Designing a minibinder against a Halobacillus DUF4352 domain-containing protein

The target is a DUF4352 domain-containing protein from Halobacillus, possibly just one domain of it.

Target sequence: MKKFAIFMMLGLLLAACSNEEAEPEQKEASKDTLAVKPAKLSEREETIISHLGSGFERFFTIEGKIPEGEGLKTTIYVIEDGSEPEERFSSFTGEEGEEIYKKDLFSFHLGEMEEQTSVSVGTRGVRAGGAIQLPDSLTGYSFTGIEQVFNMEKGVSYYPAYMIAGKEDMLRVPGIEDARQMPEAVKEADYAIVFQLEWTDDETYEPSGT

Starting binder: MPDDVEVELEEDYARVDLPKKRAWAPAKPPEGDGPMDLELSLLEDGVFVRLHRVYKDGELVRQEIEIRR

The predicted pose of the binder on its target:
Amino acid sequence: MKKFAIFMMLGLLLAACSNEEAEPEQKEASKDTLAVKPAKLSEREETIISHLGSGFERFFTIEGKIPEGEGLKTTIYVIEDGSEPEERFSSFTGEEGEEIYKKDLFSFHLGEMEEQTSVSVGTRGVRAGGAIQLPDSLTGYSFTGIEQVFNMEKGVSYYPAYMIAGKEDMLRVPGIEDARQMPEAVKEADYAIVFQLEWTDDETYEPSGT
Amino acid sequence: MPDDVEVELEEDYARVDLPKKRAWAPAKPPEGDGPMDLELSLLEDGVFVRLHRVYKDGELVRQEIEIRR
């Protein structure tokens, strides 16, 4: 490692210059990112949720700034027998001016209805969702959400929660180590529901008129 | 005073604007054989809006809007 490092150090110095170029004049201390972490619910909040009955839910807090003209896009994908992901629901939420999030709740929820599955996403003052039909043959279900903090960058898709289901009592659910990756488990399951979250411009979702 | 609720309804999406909040849903008609219900609800400063869309065989067959001030 010794003076082969002189060549590496010269390369590192060039990389450092490239890093200045790769970090285009912006100070790292002012990065525009959203911090997302599992929510720390109070005892009262947990009690309220438990009174609502059965379902799978994960709550997160979001912290950071979203500029005007931007917002949060949520997408729900279904995967059957390792198919390509099929979008079943999506929504976009944003605000007129700059939005500042301070530990605001964000949620994913799957609820059981008699003949359908309720699917919803919650943001500050907004709920979007619907119901989809699951195959009757499914008997085992598991729902997983990321357990650590992650930071969102604009234009990058994140997968903080998913559900897998099968025809057997398969409850082995790997955790999520990298929210930027669609979990491998969803490709192997008989049925999967994947929640996608993306910070983006509102133009990517609606016709012009803003 | 600007309007406190604006709703845009199209076949493949709906948009709701409140003075500060805005939301779009659903983005696409559902696929598959079964019925599918889609719901969007917003609350800002005591103003509540709920949009509910029902699809059958990939076609929008019912749409409801509830506004309370």

Nothing here was measured: both the structures and the effects on binding are computed predictions.

1. The first round tries Glu31→Pro in a binder loop, where the glutamate only grazes target Glu86. The predicted effect is negative, and the starting design remains the incumbent. The variant cannot be placed reliably on the target, so contacts offer no explanation, though proline may restrict the loop unfavorably.

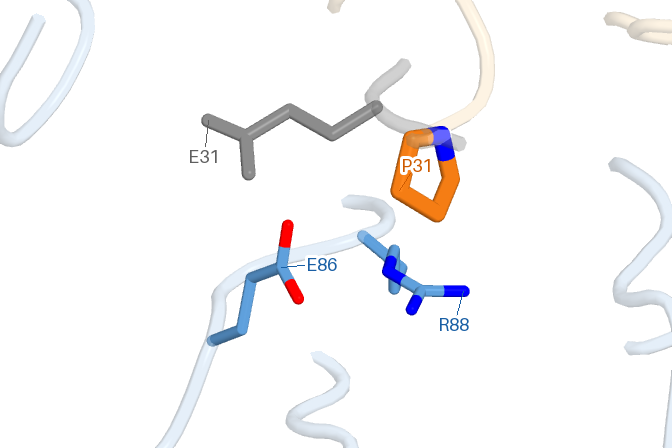
Glu31→Pro near target Glu86 and Arg88, with the old side chain gray, the new one orange and target residues blue. In every panel, a dashed line is a polar contact in that particular model; the discussion ignores those that don't recur across predictions.

2. Lys21→Tyr replaces a lysine in the binder's third strand that forms a salt bridge with target Glu95, hydrogen bonds to the Arg124 backbone and rests against Gly125. Predicted binding is about the same, so the lysine stays. The tyrosine lies against target Thr93 and Val126 in a shifted pose, with binder Lys20 taking over Arg22's backbone bond to target Gly94. The new packing may roughly repay the lost polar contacts.

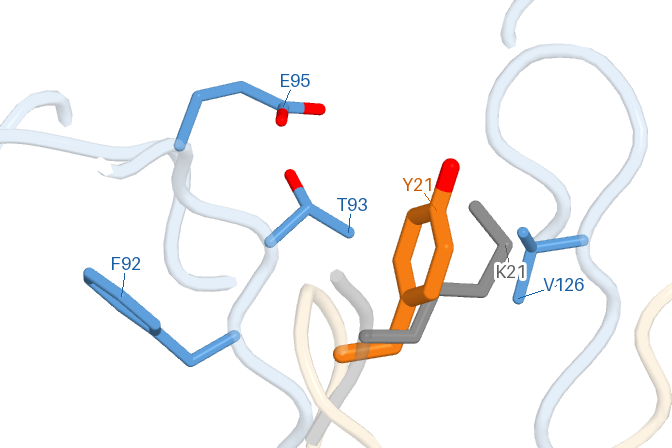
Lys21→Tyr with target Phe92, Thr93, Glu95 and Val126, the old binder overlaid on the new pose.

3. This round combines Arg15→Asn, Arg22→Tyr and Leu38→Tyr. Arg15 has no consistent target partner, Arg22 pairs backbones with target Gly94, and Leu38 sits against target Phe89. The variant is predicted to bind worse and is dropped. No dependable pose emerges, and the loss cannot be assigned to any one substitution.

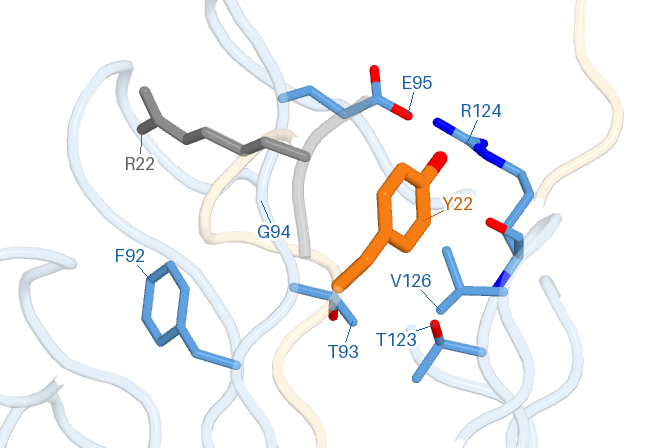
Arg22→Tyr overlaid on the earlier pose, near target Thr93, Gly94, Glu95 and Arg124.

4. Trp24→Ile alters a third-strand residue that pairs backbones with target Phe92 and packs against Phe92, Asp202 and Tyr205. The modelled interaction gets weaker, and tryptophan is retained. The variant's placement is uncertain, but a small, branched side chain probably cannot cover the surface that the broad indole ring does.

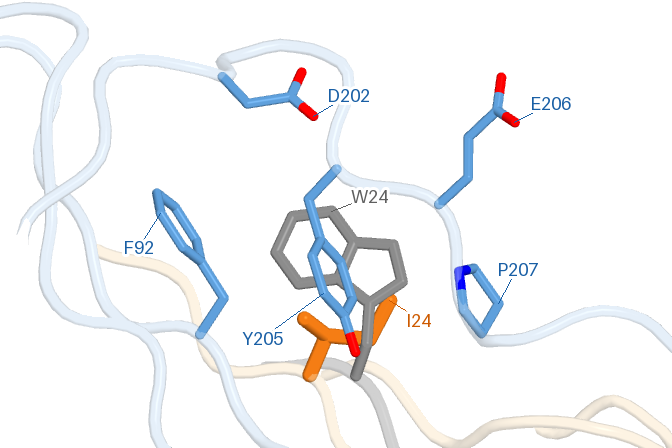
Trp24→Ile beside target Phe92, Asp202 and Tyr205.

5. Glu10→Asp shortens a first-strand side chain that has no lasting contact with the target. The predicted effect is positive, and this becomes the incumbent. Asp10 makes no lasting contact either, but the pose shifts: binder Lys20 trades its backbone bond with target Glu96 for one with Gly94, which binder Arg22 releases. Any benefit seems indirect, and the contacts do not explain it.

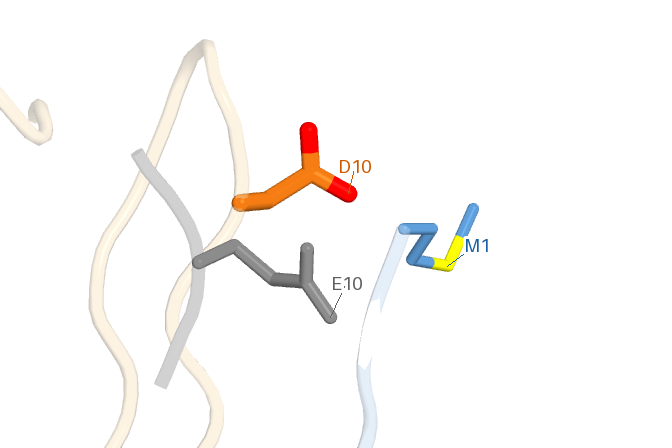
Glu10→Asp with target Met1, the old binder overlaid on the new pose.

6. Pro26→Arg replaces a third-strand proline that leans on target Arg88. The modelled interaction gets much stronger, and Arg26 is carried forward. It forms a salt bridge with target Glu87, pairs backbones with Ser90 and packs against Tyr205. As the pose adjusts, binder Tyr13 reaches target Tyr205, binder Arg15 pairs with target Glu203, and binder Lys20 returns to target Glu96. Proline lacks the amide hydrogen used in strand pairing, so arginine plausibly supplies both a better backbone and a complementary charge.

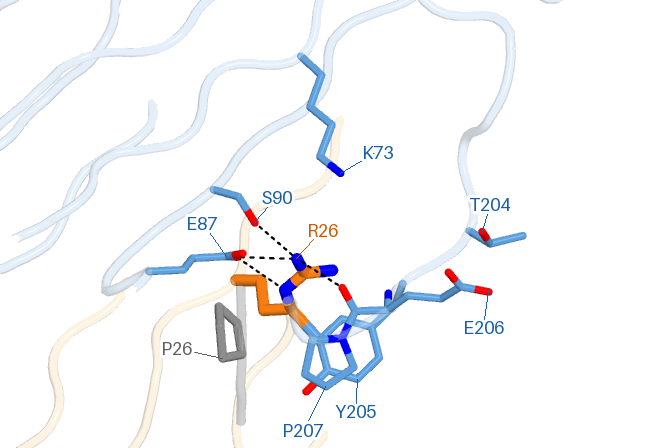
Pro26→Arg with target Glu87, Ser90 and Tyr205, the old binder overlaid on the new pose.

7. Next come Ala25→Gly, Pro35→Leu and Leu38→Phe. Ala25 and Leu38 both touch target Phe89, while Pro35 skims target Gln133. The predicted effect is negative, so none is kept. Gly25 loses the Phe89 packing and only brushes target Ser90 and Ser91, Leu35 grazes target Gln116, and Phe38 still meets Phe89. Glycine may loosen the strand, but its effect is not isolated.

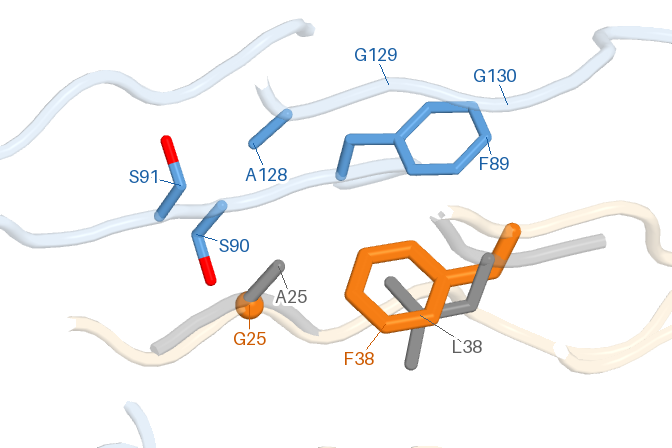
Ala25→Gly and Leu38→Phe around target Phe89, Ser90 and Ser91.

8. Tyr13→Phe, Ala27→Met and Ser41→Glu arrive together. On the target, the tyrosine touches Tyr205, the alanine just reaches Arg88 and Phe89, and the serine pairs backbones with Arg127. The predicted effect is neutral, and the incumbent stands. Phe13 keeps its packing, Met27 lies against target Arg88, Phe89 and Ile132, and Glu41 adds a salt bridge to Arg127. Losses in the shifted pose, including the bridge from binder Arg15 to target Glu203, may offset these gains.

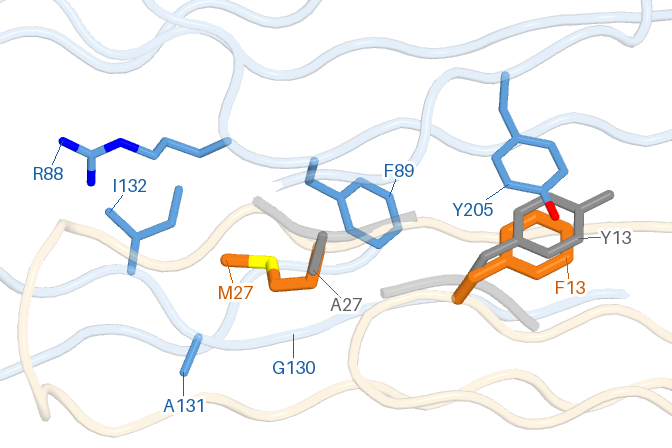
Ala27→Met and Tyr13→Phe with target Arg88, Phe89, Ile132 and Tyr205.

9. Asp17→Tyr puts a ring at a second-strand position with no regular target contact. This design is predicted to bind worse and is set aside. The tyrosine only brushes target Glu203, while binder Arg15 loses its salt bridge to that residue and binder Arg22 its packing there. The bulky ring may disturb how these arginines sit.

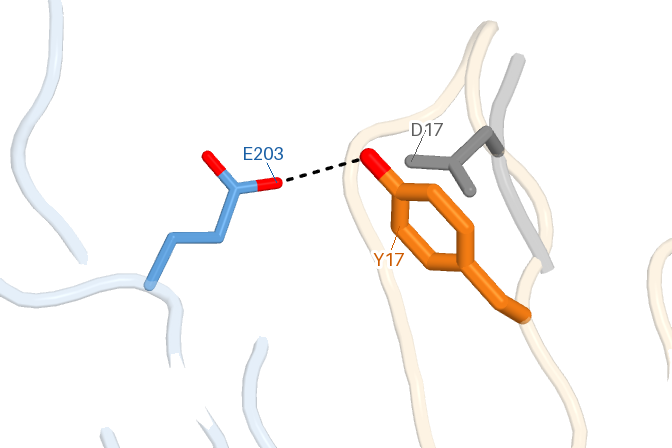
Asp17→Tyr near target Glu203, the old binder overlaid on the new pose.

10. Met36→Leu changes a fourth-strand residue that makes no sustained contact with the target. The modelled interaction is essentially unchanged, and methionine stays. Leucine does not engage the target either, consistent with a conservative swap outside the contact surface.

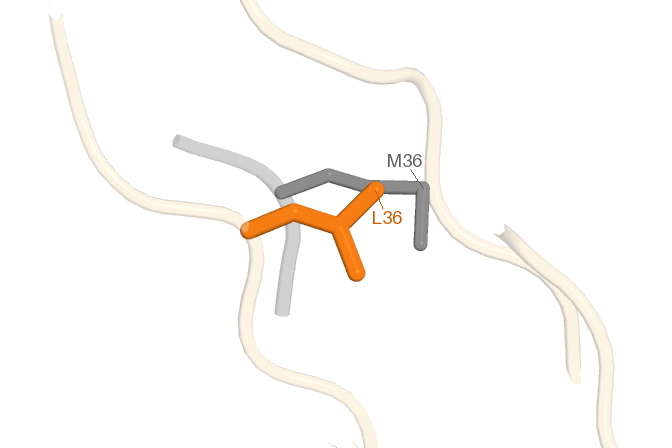
Met36→Leu, with no target residue near enough to draw.

11. Arg26→Glu reverses the charge of the residue that contacts target Glu87, Ser90 and Tyr205. The modelled interaction gets weaker, so arginine remains. Glu26 preserves the backbone bond to Ser90, but loses the Tyr205 packing and puts a negative charge beside Glu87. Binder Arg15 and Arg22 also lose their salt bridges to target Glu203. This suggests that the side chain matters here in addition to backbone pairing.

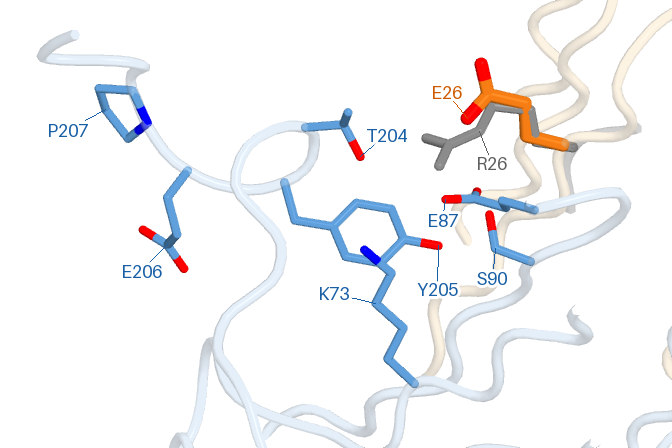
Arg26→Glu among target Glu87, Ser90 and Tyr205.

12. Ala27→Met is now tried alone, at the alanine that lightly touches target Arg88 and Phe89. Predicted binding holds level, and the incumbent is unchanged. Methionine packs against both residues, as well as target Ala131 and Ile132. However, packing between binder Trp24 and target Lys73, and between binder Lys28 and target Glu86, disappears, perhaps cancelling the gain.

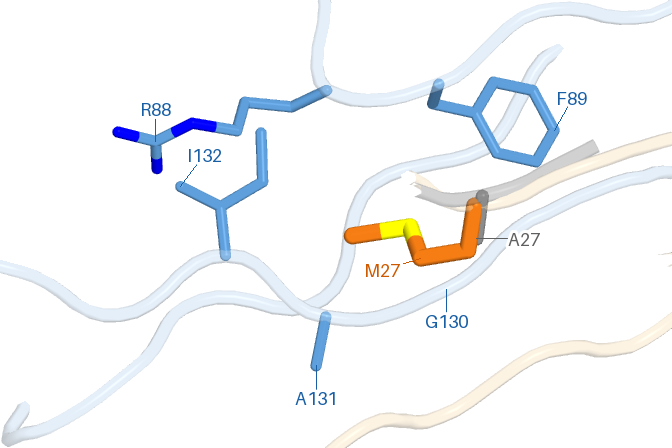
Ala27→Met with target Arg88, Phe89, Ala131 and Ile132.

13. This round joins Tyr13→Phe and Ser41→Glu with Arg62→Ala. Tyr13 rests on target Tyr205, Ser41 pairs with the backbone of target Arg127, and Arg62, in the sixth strand, has no stable target partner. The net predicted effect is neutral, and the set is not adopted. Phe13 maintains the ring contact and Ala62 stays unengaged. Glu41 again bridges to Arg127, which is apparently not enough in this combination.

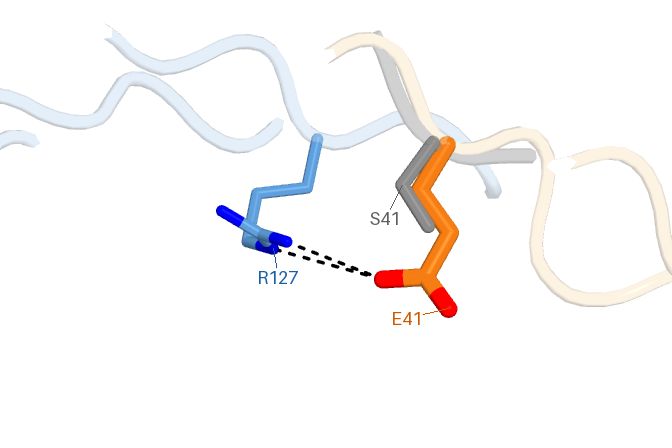
Ser41→Glu beside target Arg127.

14. Lys20→Asn changes a binder loop residue whose backbone bonds to that of target Glu96. The variant is predicted to bind worse, and lysine is kept. Asparagine retains the bond, but binder Lys28 loses its salt bridge to target Glu86, and binder Glu44 comes close to the like-charged target Glu95. Removing a positive charge near this acidic stretch may be costly, even though binder Lys21 gains a bridge to Glu95.

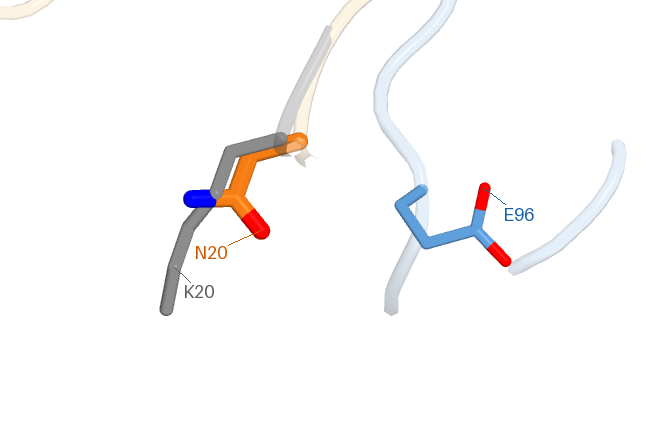
Lys20→Asn beside target Glu96.

15. Leu18→Val is combined with Ala27→Met and Ser41→Glu. Leu18, in the second strand, has no persistent target contact, Ala27 skims target Arg88 and Phe89, and Ser41 pairs backbones with target Arg127. The modelled interaction gets stronger, and all three enter the incumbent. Val18 stays off the target, Met27 covers target Phe89, Gly130 and Ala131, and Glu41 bridges to Arg127. Binder Arg26 also gains a hydrogen bond to target Tyr205, and binder Leu43 settles against target Gly125. Since Met27 and Glu41 appeared earlier in neutral variants, valine may help the sheet present them, but it is never tested alone.

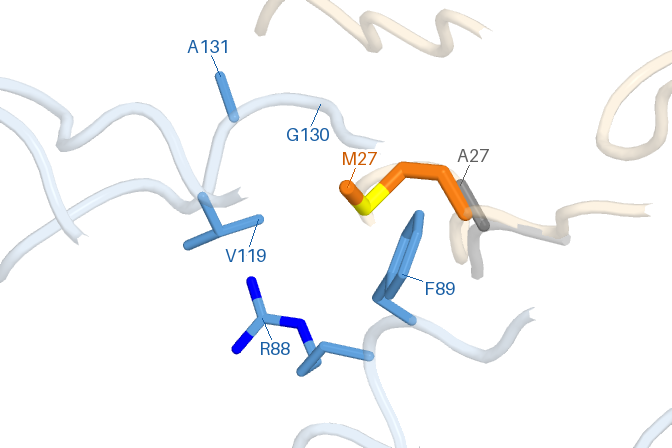
Ala27→Met with target Phe89, Gly130 and Ala131.

16. Glu41→Asp shortens the residue that holds target Arg127 through both a backbone bond and a salt bridge. The predicted effect is negative, so glutamate stays. Aspartate keeps both interactions, but binder Leu43 loses its packing against target Gly125 and binder Asp12 its hydrogen bond to target Tyr205. Reaching the arginine with a shorter side chain may strain the fit elsewhere.

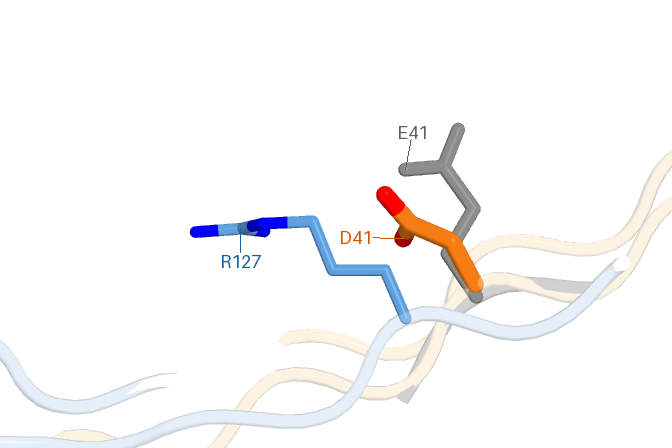
Glu41→Asp beside target Arg127.

The best design overall comes from round 15 and is predicted to bind far better than the start. It carries Glu10→Asp, Leu18→Val, Pro26→Arg, Ala27→Met and Ser41→Glu.

Final binder: MPDDVEVELDEDYARVDVPKKRAWARMKPPEGDGPMDLELELLEDGVFVRLHRVYKDGELVRQEIEIRR

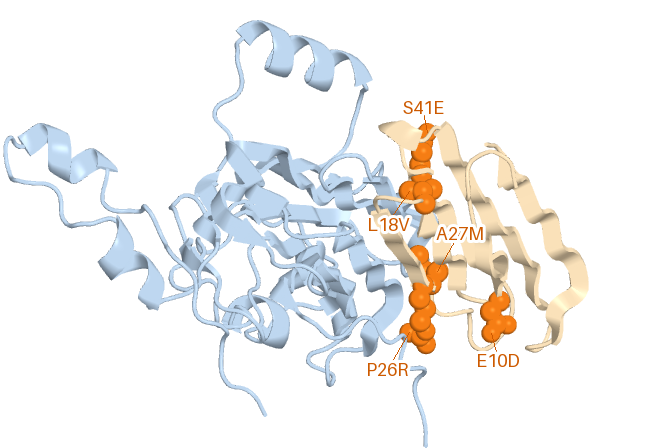
The final complex, with the target pale blue, the binder pale orange and the changed side chains as orange spheres.

The predictions favor a binder that pairs backbones with two target stretches: binder residues 20 to 28 along target Arg88 to Glu96, and binder residues 39 to 43 along target Gly125 to Gly129. The clearest side-chain preferences are arginine at binder position 26, reaching target Glu87 and Tyr205, and tryptophan at 24, against target Phe92 and Tyr205. Positive residues at binder positions 15, 20, 22 and 28 suit the nearby target glutamates, while nonpolar residues at 25, 27, 38, 40 and 42 cover the surface around target Phe89, Ala128 and Val126. Binder position 13 appears to accept tyrosine or phenylalanine, and 41 does better with glutamate than aspartate. Binder Met27 and Glu41 accompany a predicted gain only alongside Val18, and Asp10 helps for no clear reason.

The predictions argue against proline or glutamate at binder position 26, isoleucine at 24, proline at 31, tyrosine at 17 and asparagine at 20. They also favor judging the interface as a whole, since a new contact often comes with a loss somewhere else.